# A minibinder on a c-type cytochrome, mutation by mutation

Our starting design was a minibinder of 63 residues, with all three of its helices resting against the target, a methanol metabolism-related c-type cytochrome from Alphaproteobacteria.

Target: MAKEVKTPDGCITQEGAEFKDGKWVLPDGTPTFRVCKKDNNIVVDWATYNGYRRYHGECHVCHGPNGLGSTYAPALAESLKNMDYGTFLGVVASGRVRDAAGTKFVMPAFGDNKNVMCFINDLYVYLKARGDALPAGQLGGRNRDEKPEEAKAEEKACLGS

Starting design: MSLYEYLKAMSKEERREYFKRTERNYMKALRKYKNGKGKRYLEIAKKIYLMVKATLLELEKED

Computed backbone of the complex, before any changes:
């Protein structure tokens, strides 16, 4: 797992991150985040912002009975501190069932859900940022970089024009 | 935790069920792929399928 670094221009990202094809990636191709603090404002890269939107706007599966889904979001961010990218992909796509403290937890498999899978990298970088660099809170248009043209093209290629 | 460690913690039966779900995801992506539509979705599903398959083969060598 690459370590966090603080850039000279006031951003937090992972060591070795480069901007390629509209997104921040590590040398091995793993997607990563960039969270900047500018004039008391938080500005994140597009993928992190889009992950935020997709998680909170479309990801009702993170809600358990009686509102436990909100607690799943913090638990996932904490879990990602010790979970690599490949494990995240597997968990989201193929689900899991786990007994914990006498309660059976079921994470459904989302691998056949295009609205989840087409943004799985965005979800990953958002949750990773939440665990490593990004405070809790709402993000809006003032809090994100402009959407890259590459991101528009990838969405069309995944969702099917 | 790596994908290897994650899958290793499962029983052999759980790994089999896990792989079946991963396989179904890939087969569904393949069936939905038509005339170039959904190519990126298919690529994602294939990547995950191959990653899980390779990891499970590694686990079989250790078991």
């Amino acid at each position: 797992m690459a370590k966090e670094v603080k850039t000279p221009d006031g951003c937090i990202t992972q060591e070795g991150a480069e901007f390629k094809d509209g997104k921040w990636v590590l040398p091995d191709g793993t997607p990563t985040f960039r969270v900047c603090k500018k004039d008391n404002n938080i500005v994140v890269d597009w993928a992190t912002y889009n992950g935020y939107r997709r998680y909170h706007g479309e990801c009702h599966v993170c809600h358990g009975p009686n509102g436990l889904g909100s607690t799943y979001a913090p638990a996932l961010a904490e879990s990602l501190k010790n979970m690599d990218y490949g494990t995240f992909l597997g968990v989201v796509a193929s689900g899991r069932v786990r007994d914990a403290a006498g309660t059976k937890f079921v994470m459904p498999a989302f691998g056949d859900n295009k609205n989840v899978m087409c943004f799985i990298n965005d979800l990953y970088v958002y949750l990773k940022a939440r665990g490593d660099a990004l405070p809790a809170g709402q993000l809006g248009g003032r809090n994100r970089d402009e959407k890259p043209e590459e991101a528009k093209a990838e969405e069309k290629a995944c969702l099917g024009s | 935790m790596s994908l290897y460690e994650y899958l290793k913690a499962m029983s052999k039966e759980e790994r089999r069920e896990y792989f079946k779900r991963t396989e179904r995801n890939y087969m569904k992506a393949l069936r939905k792929y038509k005339n170039g539509k959904g190519k990126r979705y298919l690529e994602i599903a294939k990547k995950i399928y191959l990653m899980v398959k390779a990891t499970l083969l590694e686990l079989e060598k250790e078991d």

The binder's N-terminus and first helix lay by the target's Thr87. Its second helix ran past the target's Ser94 toward Gly111 and Asp112, and its third reached the target's Met117, Ala157 and Cys158.

All structures and changes in binding here were computed, and none was checked by experiment. Each trial began from the running best and was compared with it.

## Trial 1: alanine 45 to methionine

We begin in the third helix, where Ala45 had no lasting contact with the target. Methionine brought a predicted gain and entered the running best. It lay against the target's Gly111 and Met117, so a larger side chain probably reached a surface that alanine could not.

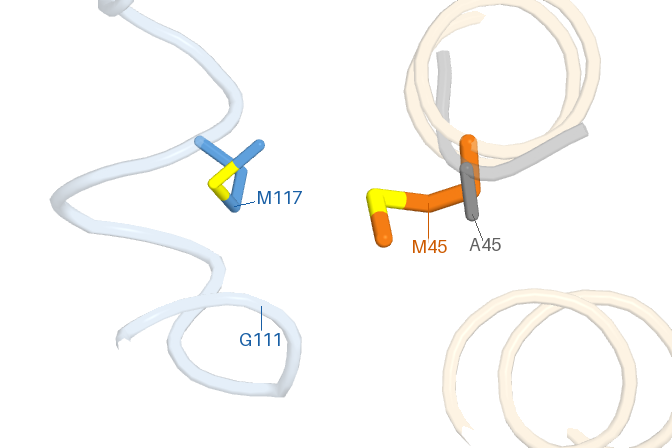
Alanine 45 to methionine beside Gly111 and Met117, with the old side chain gray, the new one orange and target residues blue. Dashes in these pictures mark polar contacts in a single prediction; the text follows the consensus of the predictions, so the two can differ.

## Trial 2: asparagine 25 to glutamine, isoleucine 44 to valine, methionine 51 to isoleucine

Asn25 hydrogen-bonded to the target's Ala93 backbone and touched Gly111, Ile44 met its Met117, and Met51 met its Gly86 and Leu89. The modelled interaction got weaker, and the mutations were dropped. Gln25 kept the old contacts, but Val44 and Ile51 only grazed the target. Looser hydrophobic packing may be responsible, though no mutation was isolated.

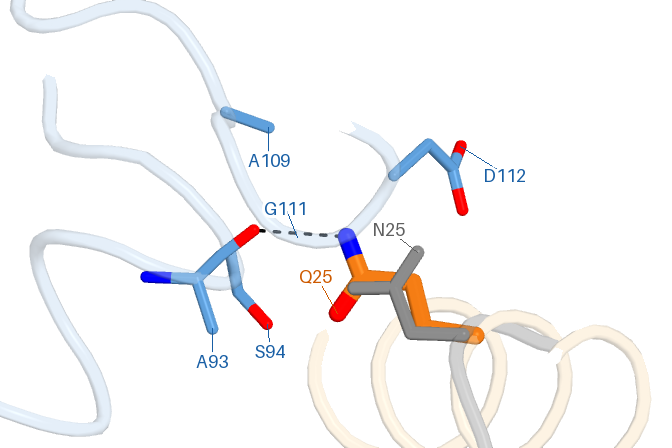
Asparagine 25 to glutamine, with the target's Ala93, Gly111 and Asp112.

## Trial 3: serine 2 to threonine, threonine 22 to alanine, glycine 38 to serine

Ser2, Thr22 and Gly38 hydrogen-bonded to the target's Thr87, Ser94 and Ala157, respectively. Predicted binding was about the same, so the running best stood. Thr2 kept its backbone bond, Ala22 lost the bond to Ser94, and Ser38 bonded to the target's Lys114 instead. A loss and a gain may have cancelled.

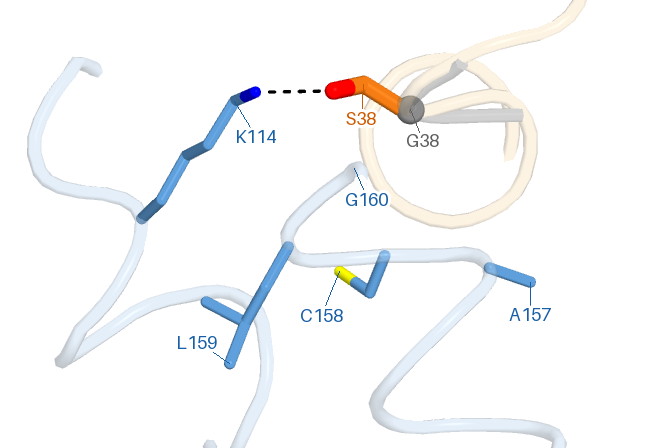
Glycine 38 to serine, with the target's Lys114, Ala157 and Cys158.

## Trial 4: glycine 38 to serine

Now Gly38, the loop residue bonded to the target's Ala157 backbone, changed alone. This design was predicted to bind better and became the running best. Ser38 hydrogen-bonded to the target's Lys114 and Cys158 backbone, its hydroxyl plausibly helping to bridge them. The previous trial's other mutations had apparently offset this benefit, perhaps by removing the Thr22 hydroxyl.

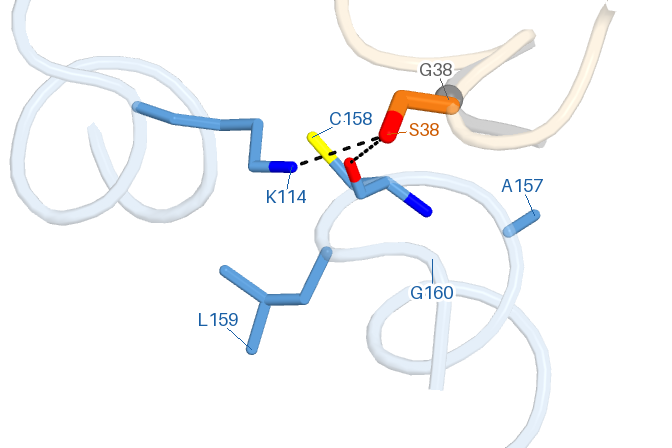
Glycine 38 to serine, near the target's Lys114 and Ala157 through Gly160.

## Trial 5: tyrosine 6 to glutamate, tyrosine 18 to phenylalanine, lysine 39 to proline

Tyr6 rested on the target's Thr87, Val91 and Arg96. Tyr18 touched its Gly90 and Ser94, bonding to the Gly90 backbone, and Lys39 shared a backbone hydrogen bond with its Ala157. Together the mutations were predicted to strengthen binding, and all were carried forward.

Glu6 added salt bridges to the target's Arg96 and Arg98, Phe18 kept the packing without the hydrogen bond, and Pro39 sat against Ala157. Elsewhere, the binder's Tyr33 and Lys47 gained hydrogen bonds to the target's Lys114 and Tyr85. Charge pairing may have helped, as may proline at the start of a helix, but we cannot divide the credit.

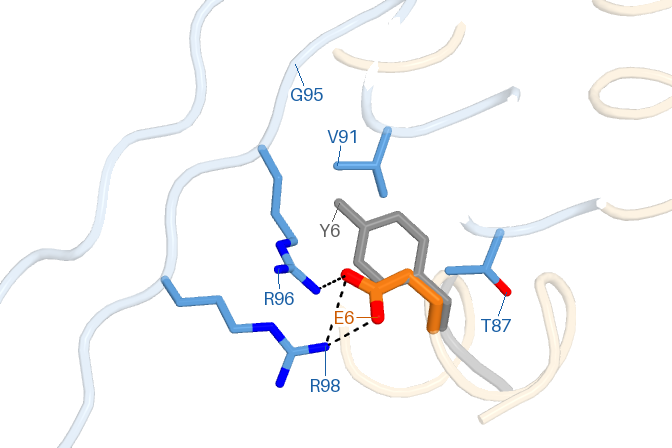
Tyrosine 6 to glutamate, with the target's Thr87, Val91, Arg96 and Arg98.

## Trial 6: methionine 45 to asparagine

Met45 lay on the target's Gly111 and Met117. Asparagine was predicted to be tolerated, but was not adopted. It only brushed those residues, and the binder's Tyr33 lost hold of the target's Lys114. Close packing at position 45 therefore does not fully explain the earlier predicted gain.

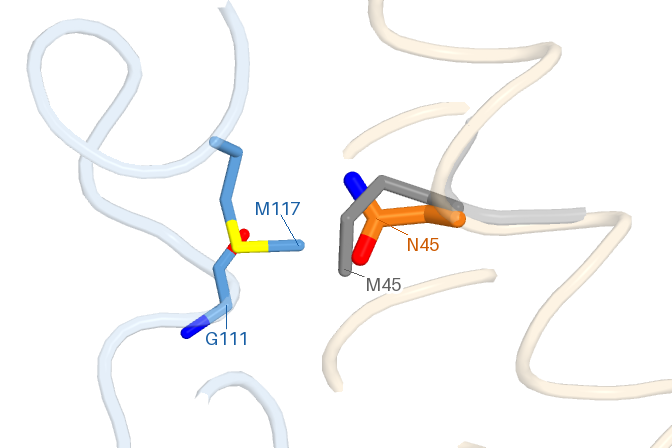
Methionine 45 to asparagine, with the target's Gly111 and Met117.

## Trial 7: lysine 37 to methionine

Lys37 sat in a loop without a stable partner on the target. The modelled interaction hardly changed, and lysine stayed. Methionine just skimmed the target's Gly160, probably too lightly to matter.

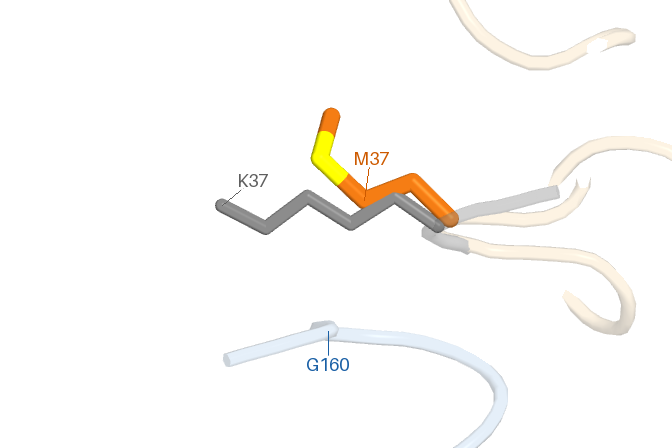
Lysine 37 to methionine, near the target's Gly160.

## Trial 8: asparagine 25 to glycine, tyrosine 41 to tryptophan, lysine 47 to glycine

Asn25 bonded to the target's Ala93, and Lys47 to its Tyr85. Tyr41 bonded to the target's Gly111 backbone and lay among its Lys114, Met117, Cys118 and Cys158. There was no clear predicted gain or loss, and nothing was kept.

Those hydrogen bonds disappeared, while Trp41 settled against the target's Asp112 and Lys114. New contacts, including the binder's Arg21 against the target's Ala109, may have compensated.

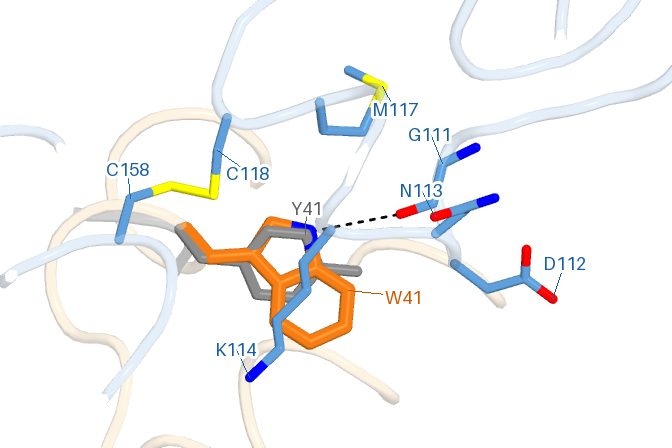
Tyrosine 41 to tryptophan, with the target's Gly111, Asp112, Lys114 and Met117.

## Trial 9: asparagine 25 to lysine

Asn25 still contacted the target's Ala93 and Gly111. Lysine was predicted to bind about equally well and was set aside. It gave up the Ala93 hydrogen bond for a salt bridge to the target's Asp112, apparently an even trade.

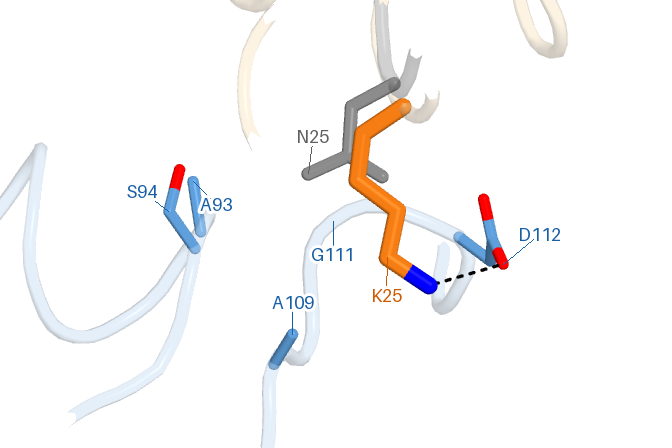
Asparagine 25 to lysine, with the target's Ala93, Gly111 and Asp112.

## Trial 10: methionine 1 to isoleucine

Met1 used its backbone to hydrogen-bond with the target's Asn82, Asp84 and Thr87. Isoleucine was predicted to weaken binding, so methionine remained. Ile1 made the same bonds, which leaves the result unexplained by the contacts.

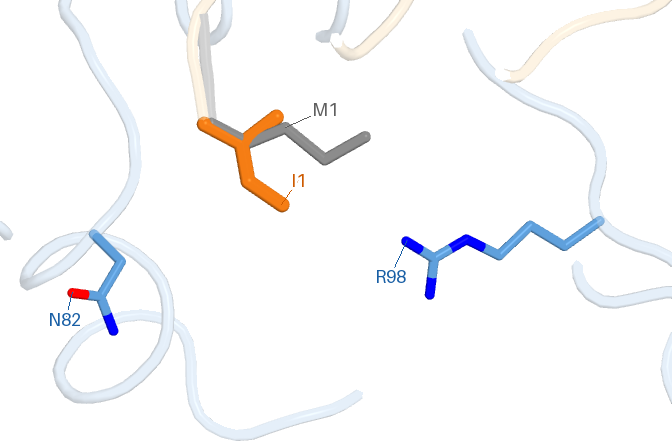
Methionine 1 to isoleucine, with the target's Asn82 and Arg98.

## Trial 11: arginine 40 to asparagine

Arg40 formed a salt bridge with the target's Glu154, shared a backbone hydrogen bond with its Ala157 and touched its Cys158, but sat near its like-charged Lys23. Asparagine left predicted binding level, and the running best stood. Asn40 kept the backbone bond and the Cys158 contact. Relief from repulsion may have balanced the lost salt bridge.

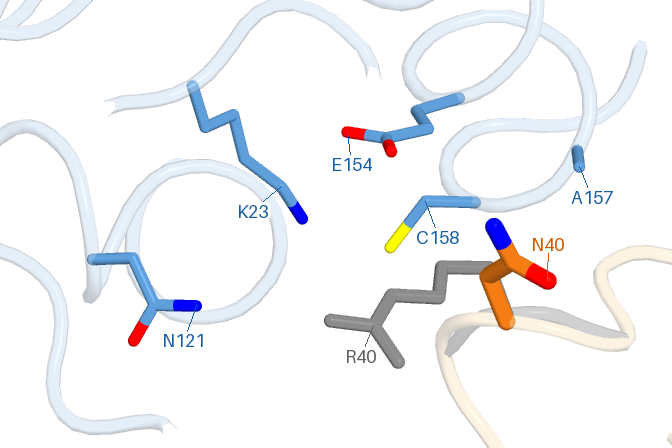
Arginine 40 to asparagine, with the target's Lys23, Glu154, Ala157 and Cys158.

## Trial 12: serine 2 to asparagine

Ser2 bonded through its backbone to the target's Thr87. The mutation was predicted to be tolerated and went no further. Asn2 kept that bond, which presumably depends little on the side chain.

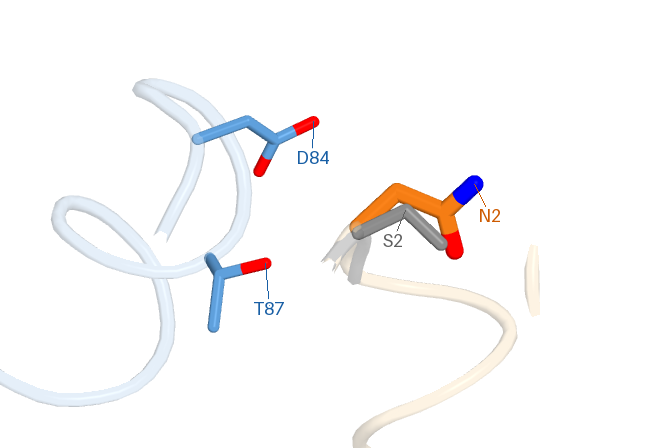
Serine 2 to asparagine, with the target's Asp84 and Thr87.

## Trial 13: leucine 57 to glutamate

Leu57, late in the third helix, had no regular contact with the target. The modelled interaction stayed much the same, and leucine was retained. Glutamate found no partner either, probably being too far away.

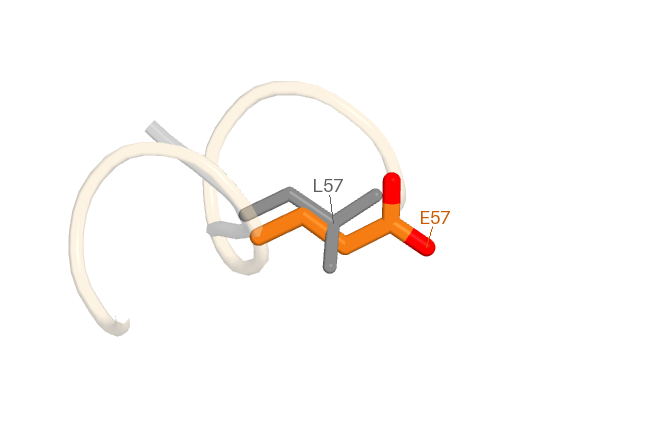
Leucine 57 to glutamate, with no target residue close enough to draw.

## Trial 14: lysine 47 to arginine

Lys47 hydrogen-bonded to the target's Tyr85. Arginine made little predicted difference and was not carried forward. It held no persistent contact, suggesting that the Tyr85 bond contributed little.

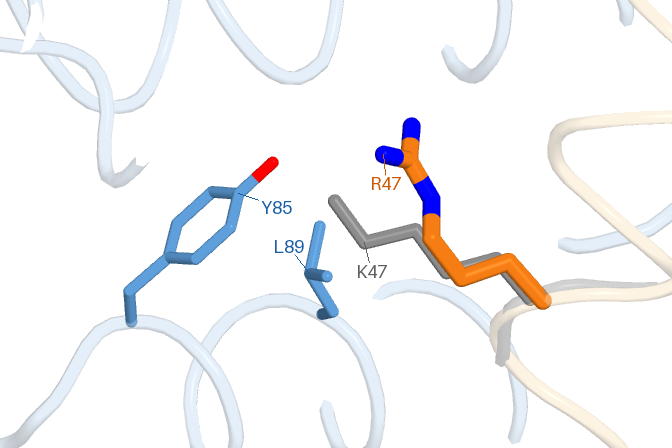
Lysine 47 to arginine, with the target's Tyr85 and Leu89.

## Trial 15: serine 2 to threonine, arginine 24 to lysine, methionine 45 to leucine

Ser2 bonded to the target's Thr87, Arg24 had no settled partner, and Met45 touched the target's Gly111 and Met117. The combination was predicted to be neutral, leaving the running best in place. Thr2 kept its bond, Lys24 stayed unengaged, and Leu45 retained only Gly111. Close contact from here to Met117 again seemed dispensable.

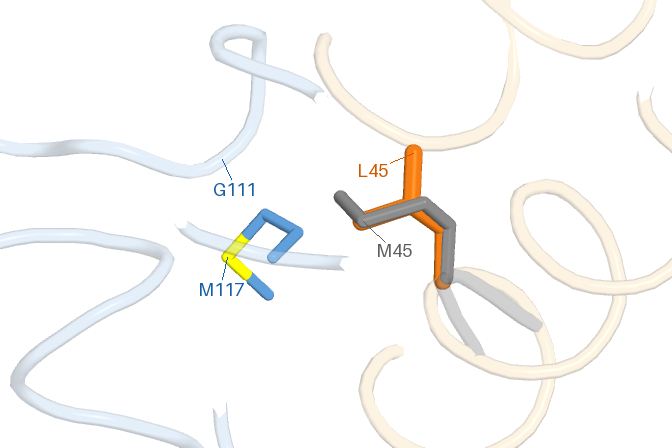
Methionine 45 to leucine, with the target's Gly111 and Met117.

## Trial 16: arginine 40 to phenylalanine

We return to Arg40, with its salt bridge to the target's Glu154 and backbone bond to Ala157. Phenylalanine brought a large predicted loss and was discarded. The ring touched the target's Glu154 and Cys158, but both polar links were gone.

Asparagine had lost the salt bridge without predicted cost. The likelier cause is therefore a bulky, nonpolar ring disturbing the backbone bond that arginine and asparagine both preserved.

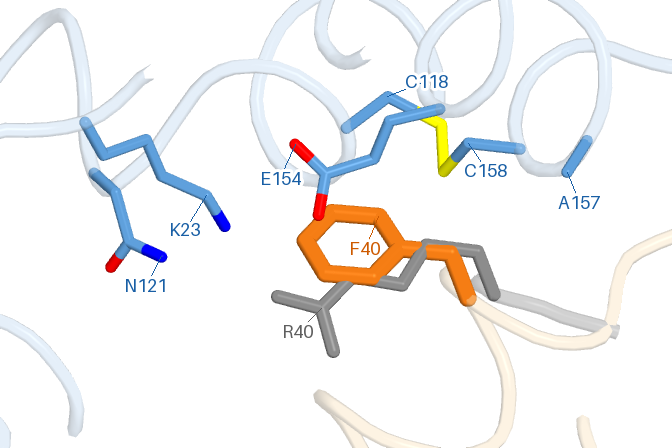
Arginine 40 to phenylalanine, with the target's Lys23, Glu154, Ala157 and Cys158.

## Trial 17: asparagine 25 to histidine

Asn25, you will recall, bonded to the target's Ala93 and touched Gly111. Histidine left the modelled interaction about as strong, and asparagine stayed. His25 kept both contacts and added a hydrogen bond to the target's Asp112, perhaps too weak to matter or offset by losses elsewhere.

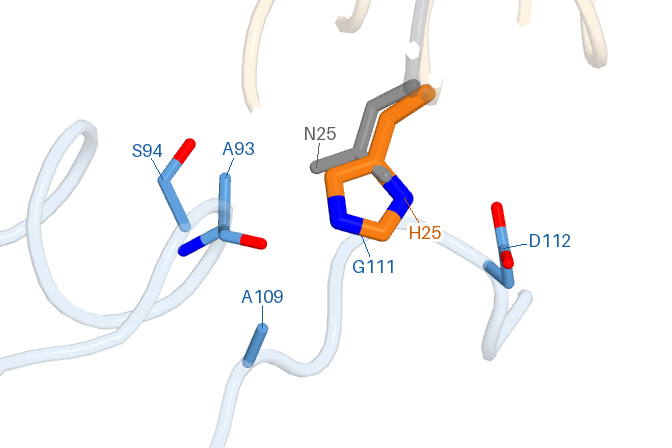
Asparagine 25 to histidine, with the target's Ala93, Gly111 and Asp112.

## The final design and what this target wants

The overall best came from trial 5. It carried Glu6, Phe18, Ser38, Pro39 and Met45, had a confidently modelled interface, and was predicted to bind far better than the start.

Final design: MSLYEELKAMSKEERREFFKRTERNYMKALRKYKNGKSPRYLEIMKKIYLMVKATLLELEKED

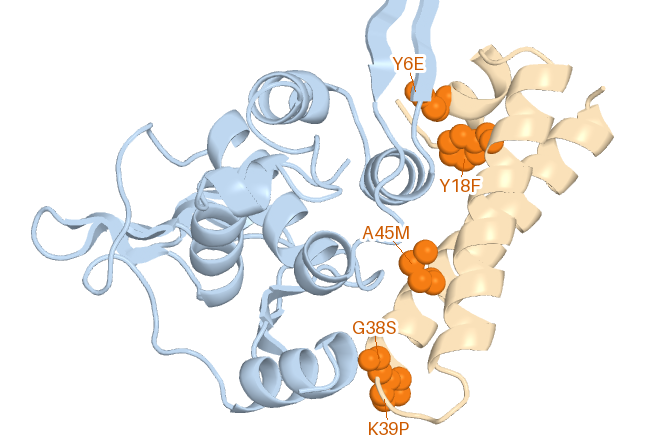
The whole final complex, with the target pale blue, the binder pale orange and side chains that differ from the start as orange spheres.

So what did the predictions favor? Near the target's Lys114 and Cys158, they favored a small hydrogen-bonding serine at binder position 38. Over the target's Gly111 and Met117, they preferred methionine to alanine at 45, although asparagine did about as well, as did leucine in a combination. Glutamate at 6, facing the target's Arg96 and Arg98, was favored as part of a group with Phe18 and Pro39.

The modelled interface also rested on the binder's N-terminal backbone at the target's Thr87, a hydroxyl at position 22, an aromatic ring at 41, and hydrophobic side chains at 44, 48 and 51, though their separate contributions were not established. Positions 2 and 25 accepted varied side chains, and single mutations at 37, 47 and 57 mattered little.

The predictions argued against isoleucine at 1, against combining Gln25 with Val44 and Ile51, and most strongly against phenylalanine at 40. There they favored a polar side chain, charged or not, that left the backbone bonded to the target's Ala157.